# Side-chain swaps in a minibinder against a Mucilaginibacter response regulator

Target, a response regulator transcription factor from Mucilaginibacter (possibly a single domain): MAAKILVIEDDKDILDVLEYVLEDAGYDVITAANGSVLVNINAIKPDVILIDEWLGAEKGSQHCKFLKSTTAMRHIPVVMMSAAMDIEHIADECGADAYIKKPFDIDHVTFITGSLLGNTVSNSCLPV

Starting binder, 75 residues: SRARREFVGEIRRKVEAHAGSKDPEDRRLIREINEAIEEYERSEVGSPRAAALKREILRLILILLPNVAIRRRQQ

A model of the two together, with the target as the first chain:
């Protein structure tokens, strides 16, 4: 069963291309334009979340803080995406597991996503 | 194939939206994307070469699109 990636990006063209990249890498991709999708997170059950810092009026880092402060959701790896020079600081402050600086290197996008999946998927299914 | 035509059509639409750019880097990227699309369309469906060309197209457009978005924001 393919790992499920939730991508939150308000630029439709960038979102469409990221979907192609991740699908081509073998992932099941769910896309959204803003953070309202997170009310459905229990139904989606994503294995990784990629979220852009700039979502119009919203900040992706605020959503990341919310996810990481919530016991039921803090285990889901979050990758922050941004062109901001201080993205490393933003990612650290919000508790993100990784960051990707724009413009995108698609090999880096797929590498970071794959690395986080290895840590999360294997651990979540351990028998007692 | 239908999946190939849909992919190429989508990429062409996104690139054409920026065809009037006067930025030299945008013009170079657009030229390279269009050349890669032409090679992709001539490649054997399902071949390793076709897969590599698709990845190259995706690489180039993910450089182009964020750069244009950044410049629009600065205007």
């Amino acid at each position: 069963m393919a790992a499920k990636i939730l991508v939150i990006e308000d630029d439709k063209d960038i979102l469409d291309v990221l979907e192609y990249v991740l699908e081509d890498a073998g992932y099941d991709v769910i896309t959204a334009a803003n953070g309202s999708v997170l009310v459905n997170i229990n139904a989606i059950k994503p294995d990784v979340i990629l979220i852009d810092e700039w979502l119009g009026a919203e900040k992706g880092s605020q959503h990341c803080k919310f996810l990481k402060s919530t016991t039921a959701m803090r285990h889901i790896p979050v990758v922050m995406m941004s062109a901001a020079m201080d993205i490393e600081h933003i990612a650290d402050e919000c508790g993100a597991d990784a960051y990707i600086k724009k413009p995108f290197d698609i090999d880096h996008v797929t590498f970071i996503t794959g690395s986080l999946l290895g840590n999360t998927v294997s651990n979540s299914c351990l028998p007692v | 194939s239908r999946a190939r035509r849909e992919f190429v059509g989508e990429i062409r639409r996104k690139v054409e939206a920026h065809a009037g750019s006067k930025d030299p880097e945008d013009r170079r990227l657009i030229r390279e994307i269009n050349e890669a699309i032409e090679e992709y369309e001539r490649s054997e469906v399902g071949s390793p070469r076709a897969a590599a060309l698709k990845r190259e197209i995706l690489r180039l457009i993910l450089i182009l699109l964020p750069n244009v978005a950044i410049r629009r924001r600065q205007q």

The target site combined a helical face, running from Asp13 to Asp24, with Lys102 through Asp107 and the loop residues Trp54 and Ala83. Aspartates bordered its hydrophobic side chains. The starting binder met this surface with helices 1 and 3.

All structures and binding outcomes here were computed, and none was measured in an experiment. Each round tested a swap on the parent, the best design up to that point.

## Round 1: p.Lys14Asn

Lys14, in binder helix 1, lay against target Asp13, Asp16 and Val17 and formed salt bridges with both aspartates. With asparagine there, the design ranked far worse and was dropped. No reliable pose emerged, probably because a short, neutral amide could replace neither the lysine's reach nor its charge.

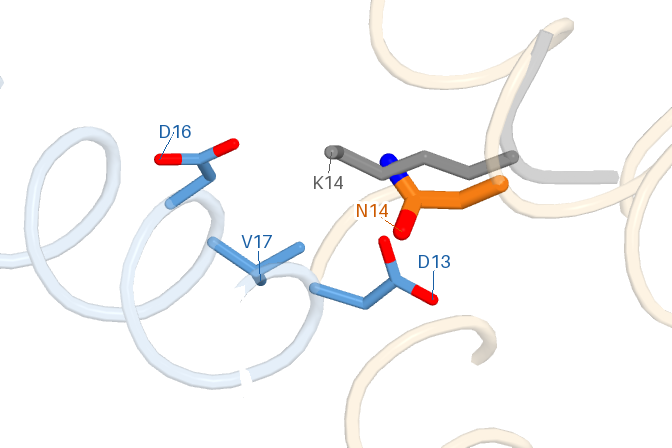
p.Lys14Asn, with the old side chain in gray, the new one in orange, and target Asp13, Asp16 and Val17 in blue. Throughout, dashed lines are the polar contacts of just the one model drawn; the discussion ignores those that don't recur across predictions.

## Round 2: p.Asp23Asn

Asp23 sat in a binder loop without persistent target contact. The asparagine variant was predicted to bind more tightly and became the parent. Asn23 also stayed clear of the target, and binder Leu65 lost contact with target Ile14, so the contacts did not explain the gain. Removing a negative charge may have suited the acidic target.

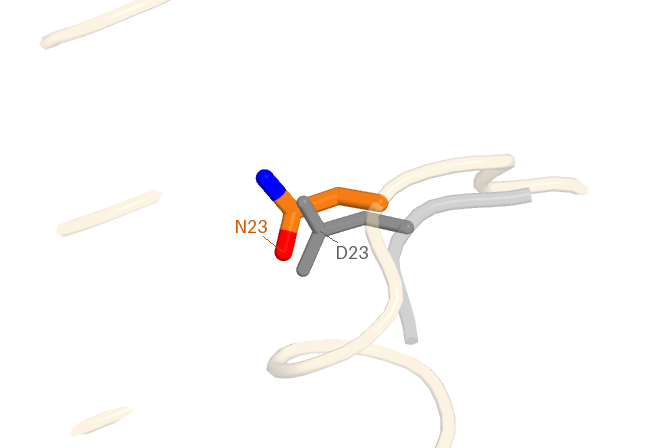
p.Asp23Asn, with no target residue near enough to draw.

## Round 3: p.Glu6Gln

Glu6, in binder helix 1, only grazed target Tyr20. Glutamine left the ranking about level, and the parent stayed. Gln6 grazed the same ring, suggesting that charge mattered little here.

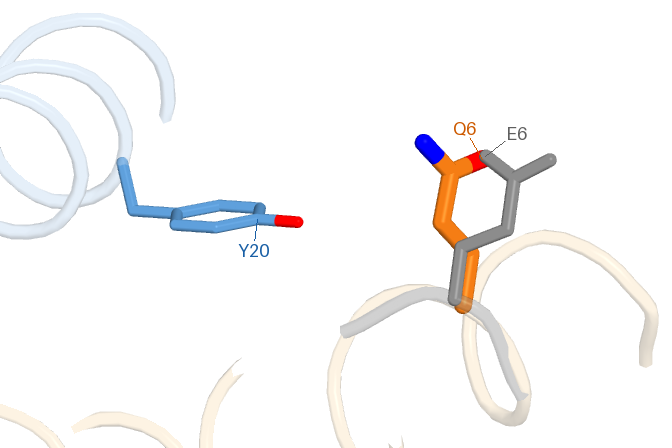
p.Glu6Gln beside target Tyr20.

## Round 4: p.Glu6Phe

The same glutamate at the edge of target Tyr20 was next replaced by phenylalanine. This design ranked worse and was set aside. Phe6 still hardly reached the tyrosine, although binder Leu65 regained target Ile14. The position may favor a polar side chain over a ring with little to bury against.

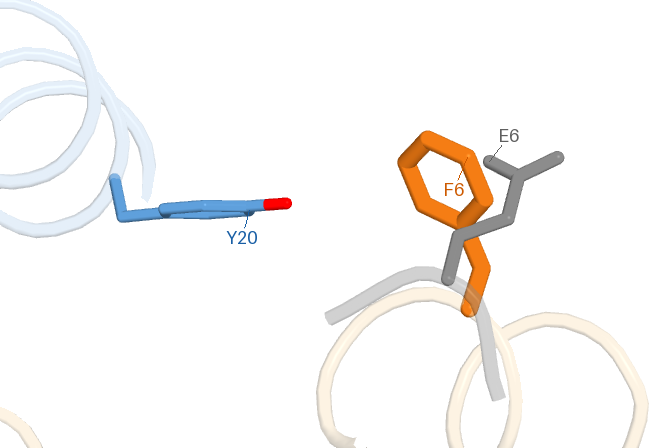
p.Glu6Phe beside target Tyr20.

## Round 5: p.Lys54Arg

Lys54, in binder helix 3, rested on target Asp24 and formed a salt bridge with it. Predicted binding tightened with arginine, which was carried forward. Arg54 kept the same interactions, so any advantage plausibly lay in their geometry: a guanidinium group can meet a carboxylate along a broad hydrogen-bonding edge.

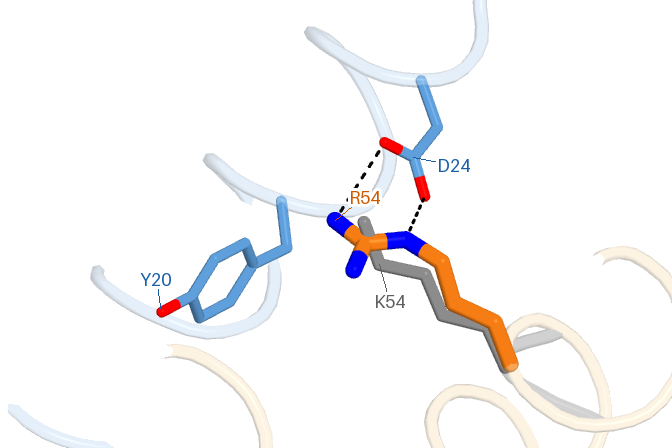
p.Lys54Arg with target Tyr20 and Asp24.

## Round 6: p.Ile63Met

Ile63, in binder helix 3, brushed target Pro103 and Phe104. The methionine variant was predicted to bind more weakly and was not kept. Met63 held no lasting contact, and the pose shifted. Binder Arg59 gained a salt bridge to target Asp107, but binder Lys14 left Val17, and binder Leu62 lost both Leu18 and a backbone hydrogen bond to Phe104. These wider losses may account for the decline.

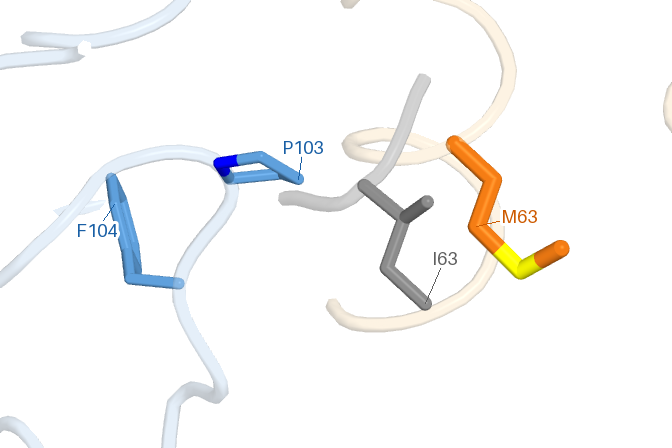
p.Ile63Met near target Pro103 and Phe104.

## Round 7: p.Glu10Pro

Glu10, in binder helix 1, lay close to the like charge of target Asp16. Proline ranked far worse, leaving the parent in place. Pro10 scarcely met target Tyr20, and binder Arg54 stopped packing against Asp24. New contacts from binder Glu6 to Tyr20 and binder Leu65 to Ile14 did not compensate. Lacking a backbone NH, proline probably disturbed the helix that carried Lys14.

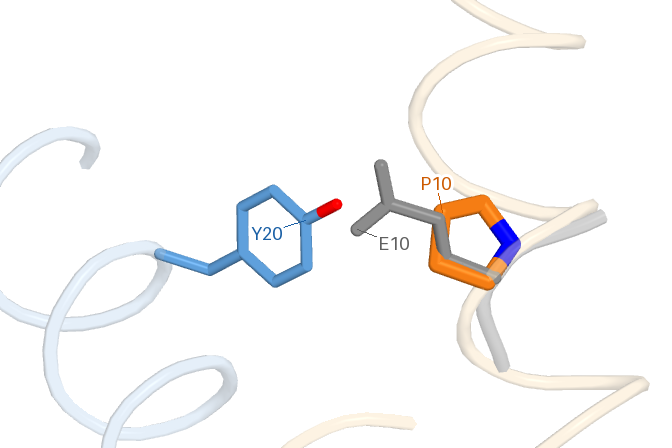
p.Glu10Pro beside target Tyr20.

## Round 8: p.Ala69Gly

Ala69, in binder helix 3, lightly touched target Asp11 and Ile14. Glycine weakened predicted binding and was discarded. Gly69 made no stable contact, binder Pro66 left Ile14, and the backbone bond between binder Leu62 and target Phe104 disappeared, though binder Leu65 regained Ile14. Glycine's flexibility may have loosened the helix.

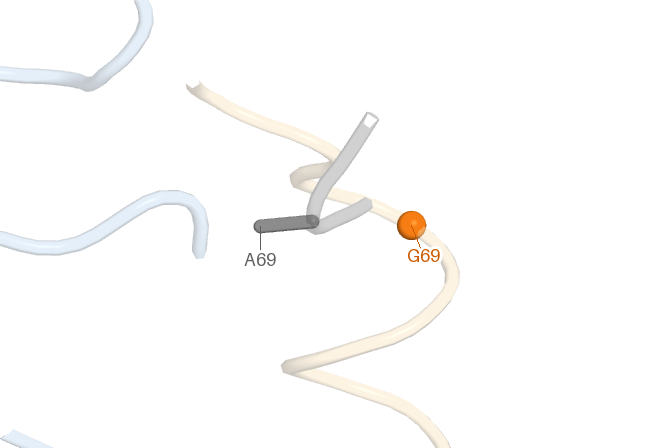
p.Ala69Gly, with the old binder laid onto the new pose and no target residue close enough to draw.

## Round 9: p.Pro66Gln

Pro66, in binder helix 3, packed against target Ile14, Lys102, Pro103 and Phe104. The glutamine design ranked better and took over as parent. Gln66 kept Pro103 and Phe104 and hydrogen-bonded to the Phe104 backbone, while binder Leu62 lost its own backbone bond there. Binder Arg59 gained packing on target Asp105 and salt bridges to Asp105 and Asp107. The new bonds, or the removal of proline from a helix, could have supplied the gain.

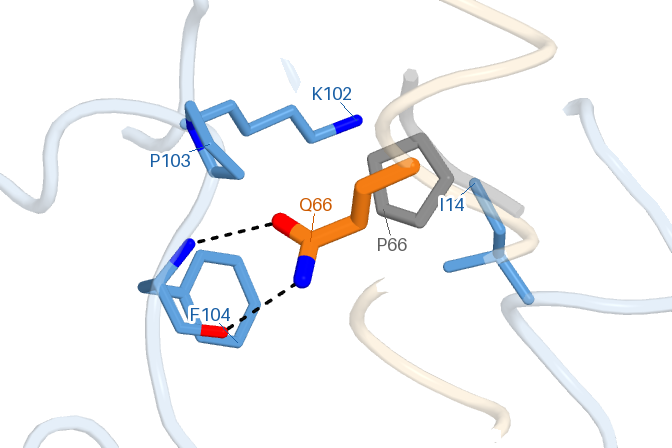
p.Pro66Gln with target Ile14, Lys102, Pro103 and Phe104.

## Round 10: p.Leu62Met

Leu62, in binder helix 3, sat among target Val17, Leu18, Phe104 and Ile106. Methionine made no clear difference to predicted binding, so leucine remained. Met62 kept those partners and added Ile14. The hydrophobic patch apparently accepted either side chain without rewarding extra reach.

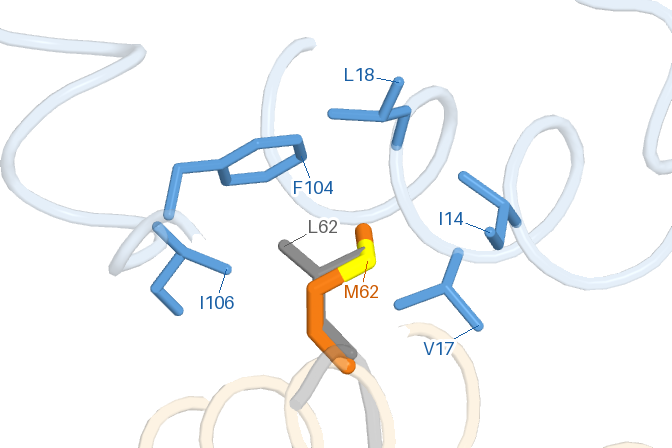
p.Leu62Met among target Ile14, Val17, Leu18, Phe104 and Ile106.

## Round 11: p.Gln66Met

Binder Gln66 lay on target Pro103 and Phe104 and bonded to the latter's backbone. The methionine variant ranked alongside the parent and did not replace it. Met66 lost the hydrogen bond but packed on Lys102 as well. That bond therefore seemed dispensable, and round 9 may have owed more to replacing proline with a long, helix-compatible residue.

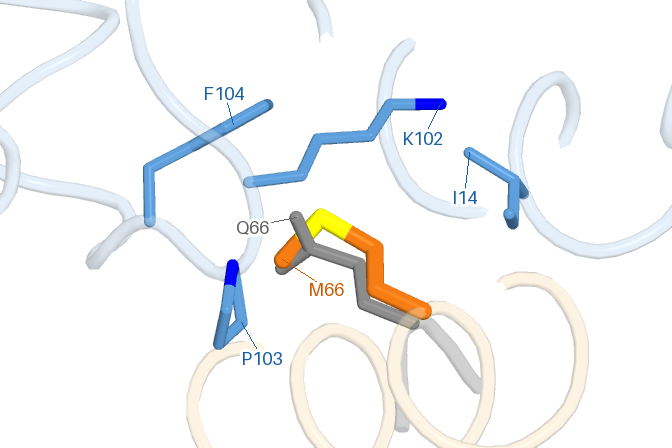
p.Gln66Met with target Ile14, Lys102, Pro103 and Phe104.

## Round 12: p.Glu10Arg

In this parent, binder Glu10 packed against and hydrogen-bonded to target Tyr20, while still lying near Asp16. Arginine was predicted to bind about equally well and was not adopted. Arg10 formed a salt bridge with Asp16 but gave up Tyr20, changes that may have cancelled. This tolerance supported a backbone explanation for round 7.

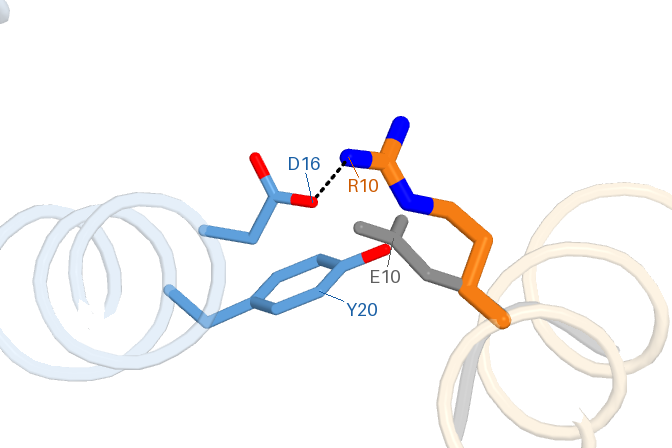
p.Glu10Arg with target Asp16 and Tyr20.

## Round 13: p.Ile63Gln

Binder Ile63 now skimmed target Pro103, Phe104 and Asp105. With glutamine the ranking held, and so did the parent. Gln63 only brushed Pro103, and binder Leu62 lost target Leu18. Since glutamine is also long and unbranched near the backbone, shape alone was unlikely to explain round 6, although the parents differed.

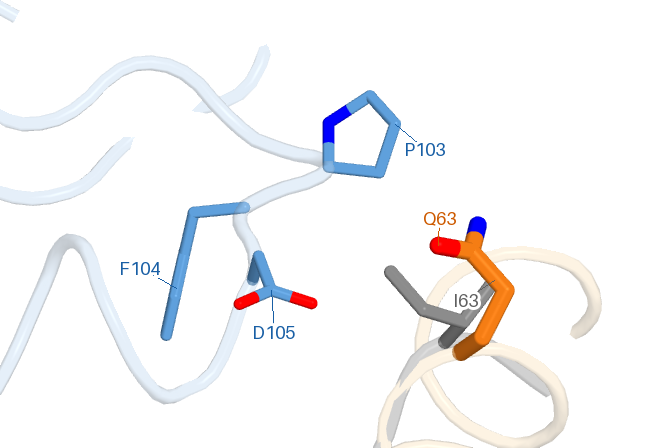
p.Ile63Gln near target Pro103, Phe104 and Asp105.

## Round 14: p.Arg59Tyr

Arg59, in binder helix 3, packed on target Asp105 and Ile106 and formed salt bridges with Asp105 and Asp107. Tyrosine left predicted binding essentially unchanged, and arginine was retained. Tyr59 kept the packing without the bridges, while binder Leu62 and Ile63 settled against Asp105. Either that packing compensated or the bridges contributed little.

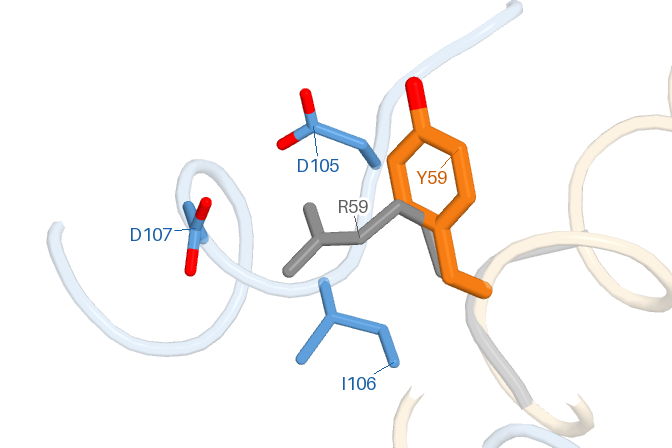
p.Arg59Tyr with target Asp105, Ile106 and Asp107.

## Round 15: p.Arg59Met

The same arginine, spanning target Asp105 to Asp107, was swapped for methionine. The design ranked about the same and was not carried forward. Met59 touched only Ile106, the partner shared by every side chain tried here. Covering that residue probably mattered more than pairing charges.

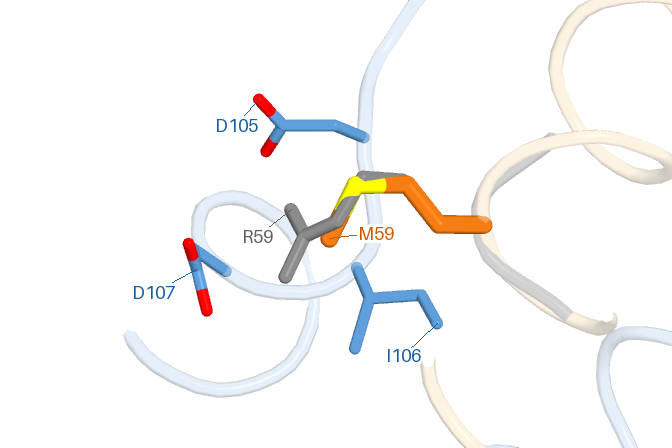
p.Arg59Met with target Asp105, Ile106 and Asp107.

## Round 16: p.Asn67Arg

Asn67, in binder helix 3, made glancing contact with target Pro103. Arginine neither tightened nor weakened predicted binding appreciably, and the parent stood. Arg67 found no consistent partner, suggesting that added positive charge alone was not enough.

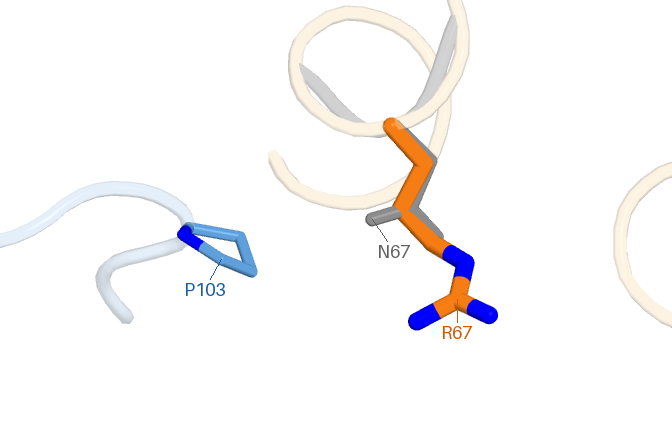
p.Asn67Arg near target Pro103.

## Round 17: p.Ile63Val

Binder Ile63, at the fringe of target Pro103, Phe104 and Asp105, was shortened to valine. The variant ranked level with the parent, which was kept. Val63 had no sustained target contact, so the isoleucine's light touches appeared to add little.

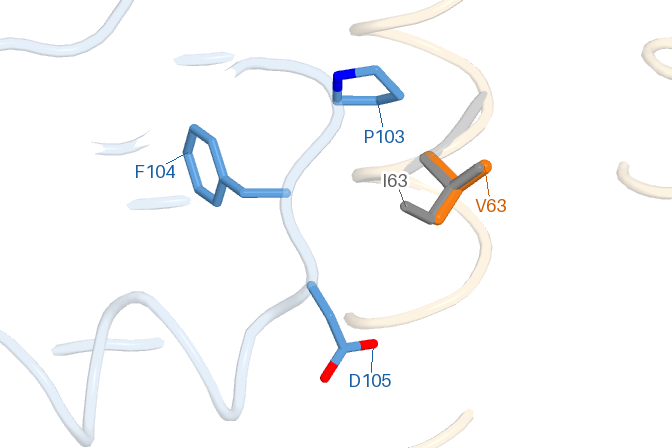
p.Ile63Val near target Pro103, Phe104 and Asp105.

## Final design: p.Asp23Asn/p.Lys54Arg/p.Pro66Gln

The best design came from round 9. It ranked far better than the starting binder, and its interface was predicted with confidence.

Final sequence: SRARREFVGEIRRKVEAHAGSKNPEDRRLIREINEAIEEYERSEVGSPRAAALRREILRLILILLQNVAIRRRQQ

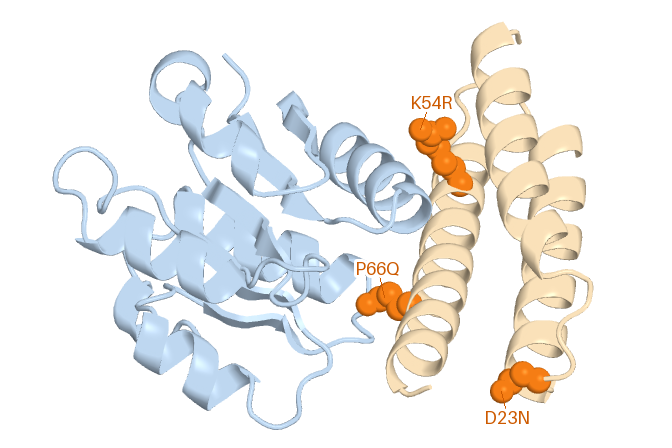
The final complex, with the target in pale blue, the binder in pale orange, and side chains that differ from the start as orange spheres.

## What the predictions favored at this site

The predictions favored a hydrophobic center flanked by basic residues. At binder position 62, leucine or methionine covered target Val17, Leu18, Phe104 and Ile106. Binder Phe7, Leu58, Ile61 and Leu65 extended the packing over target Ile14, Val17, Tyr20 and Val21, though none was varied.

At the acidic rim, binder Lys14 paired with target Asp13 and Asp16, and arginine outranked lysine at binder position 54, opposite Asp24. Binder position 66 did better with glutamine than with proline against target Pro103 and Phe104, and methionine served as well as glutamine. Binder position 59 accepted varied large side chains over target Ile106. Away from the interface, asparagine was preferred to aspartate at binder position 23.

The predictions argued against shortening and neutralizing binder Lys14, and against placing proline at 10 or glycine at 69, both within helices. Phenylalanine at 6 and methionine at 63, on the margins of the interface, also ranked worse. An extra salt bridge or hydrophobic contact did not by itself improve predicted binding.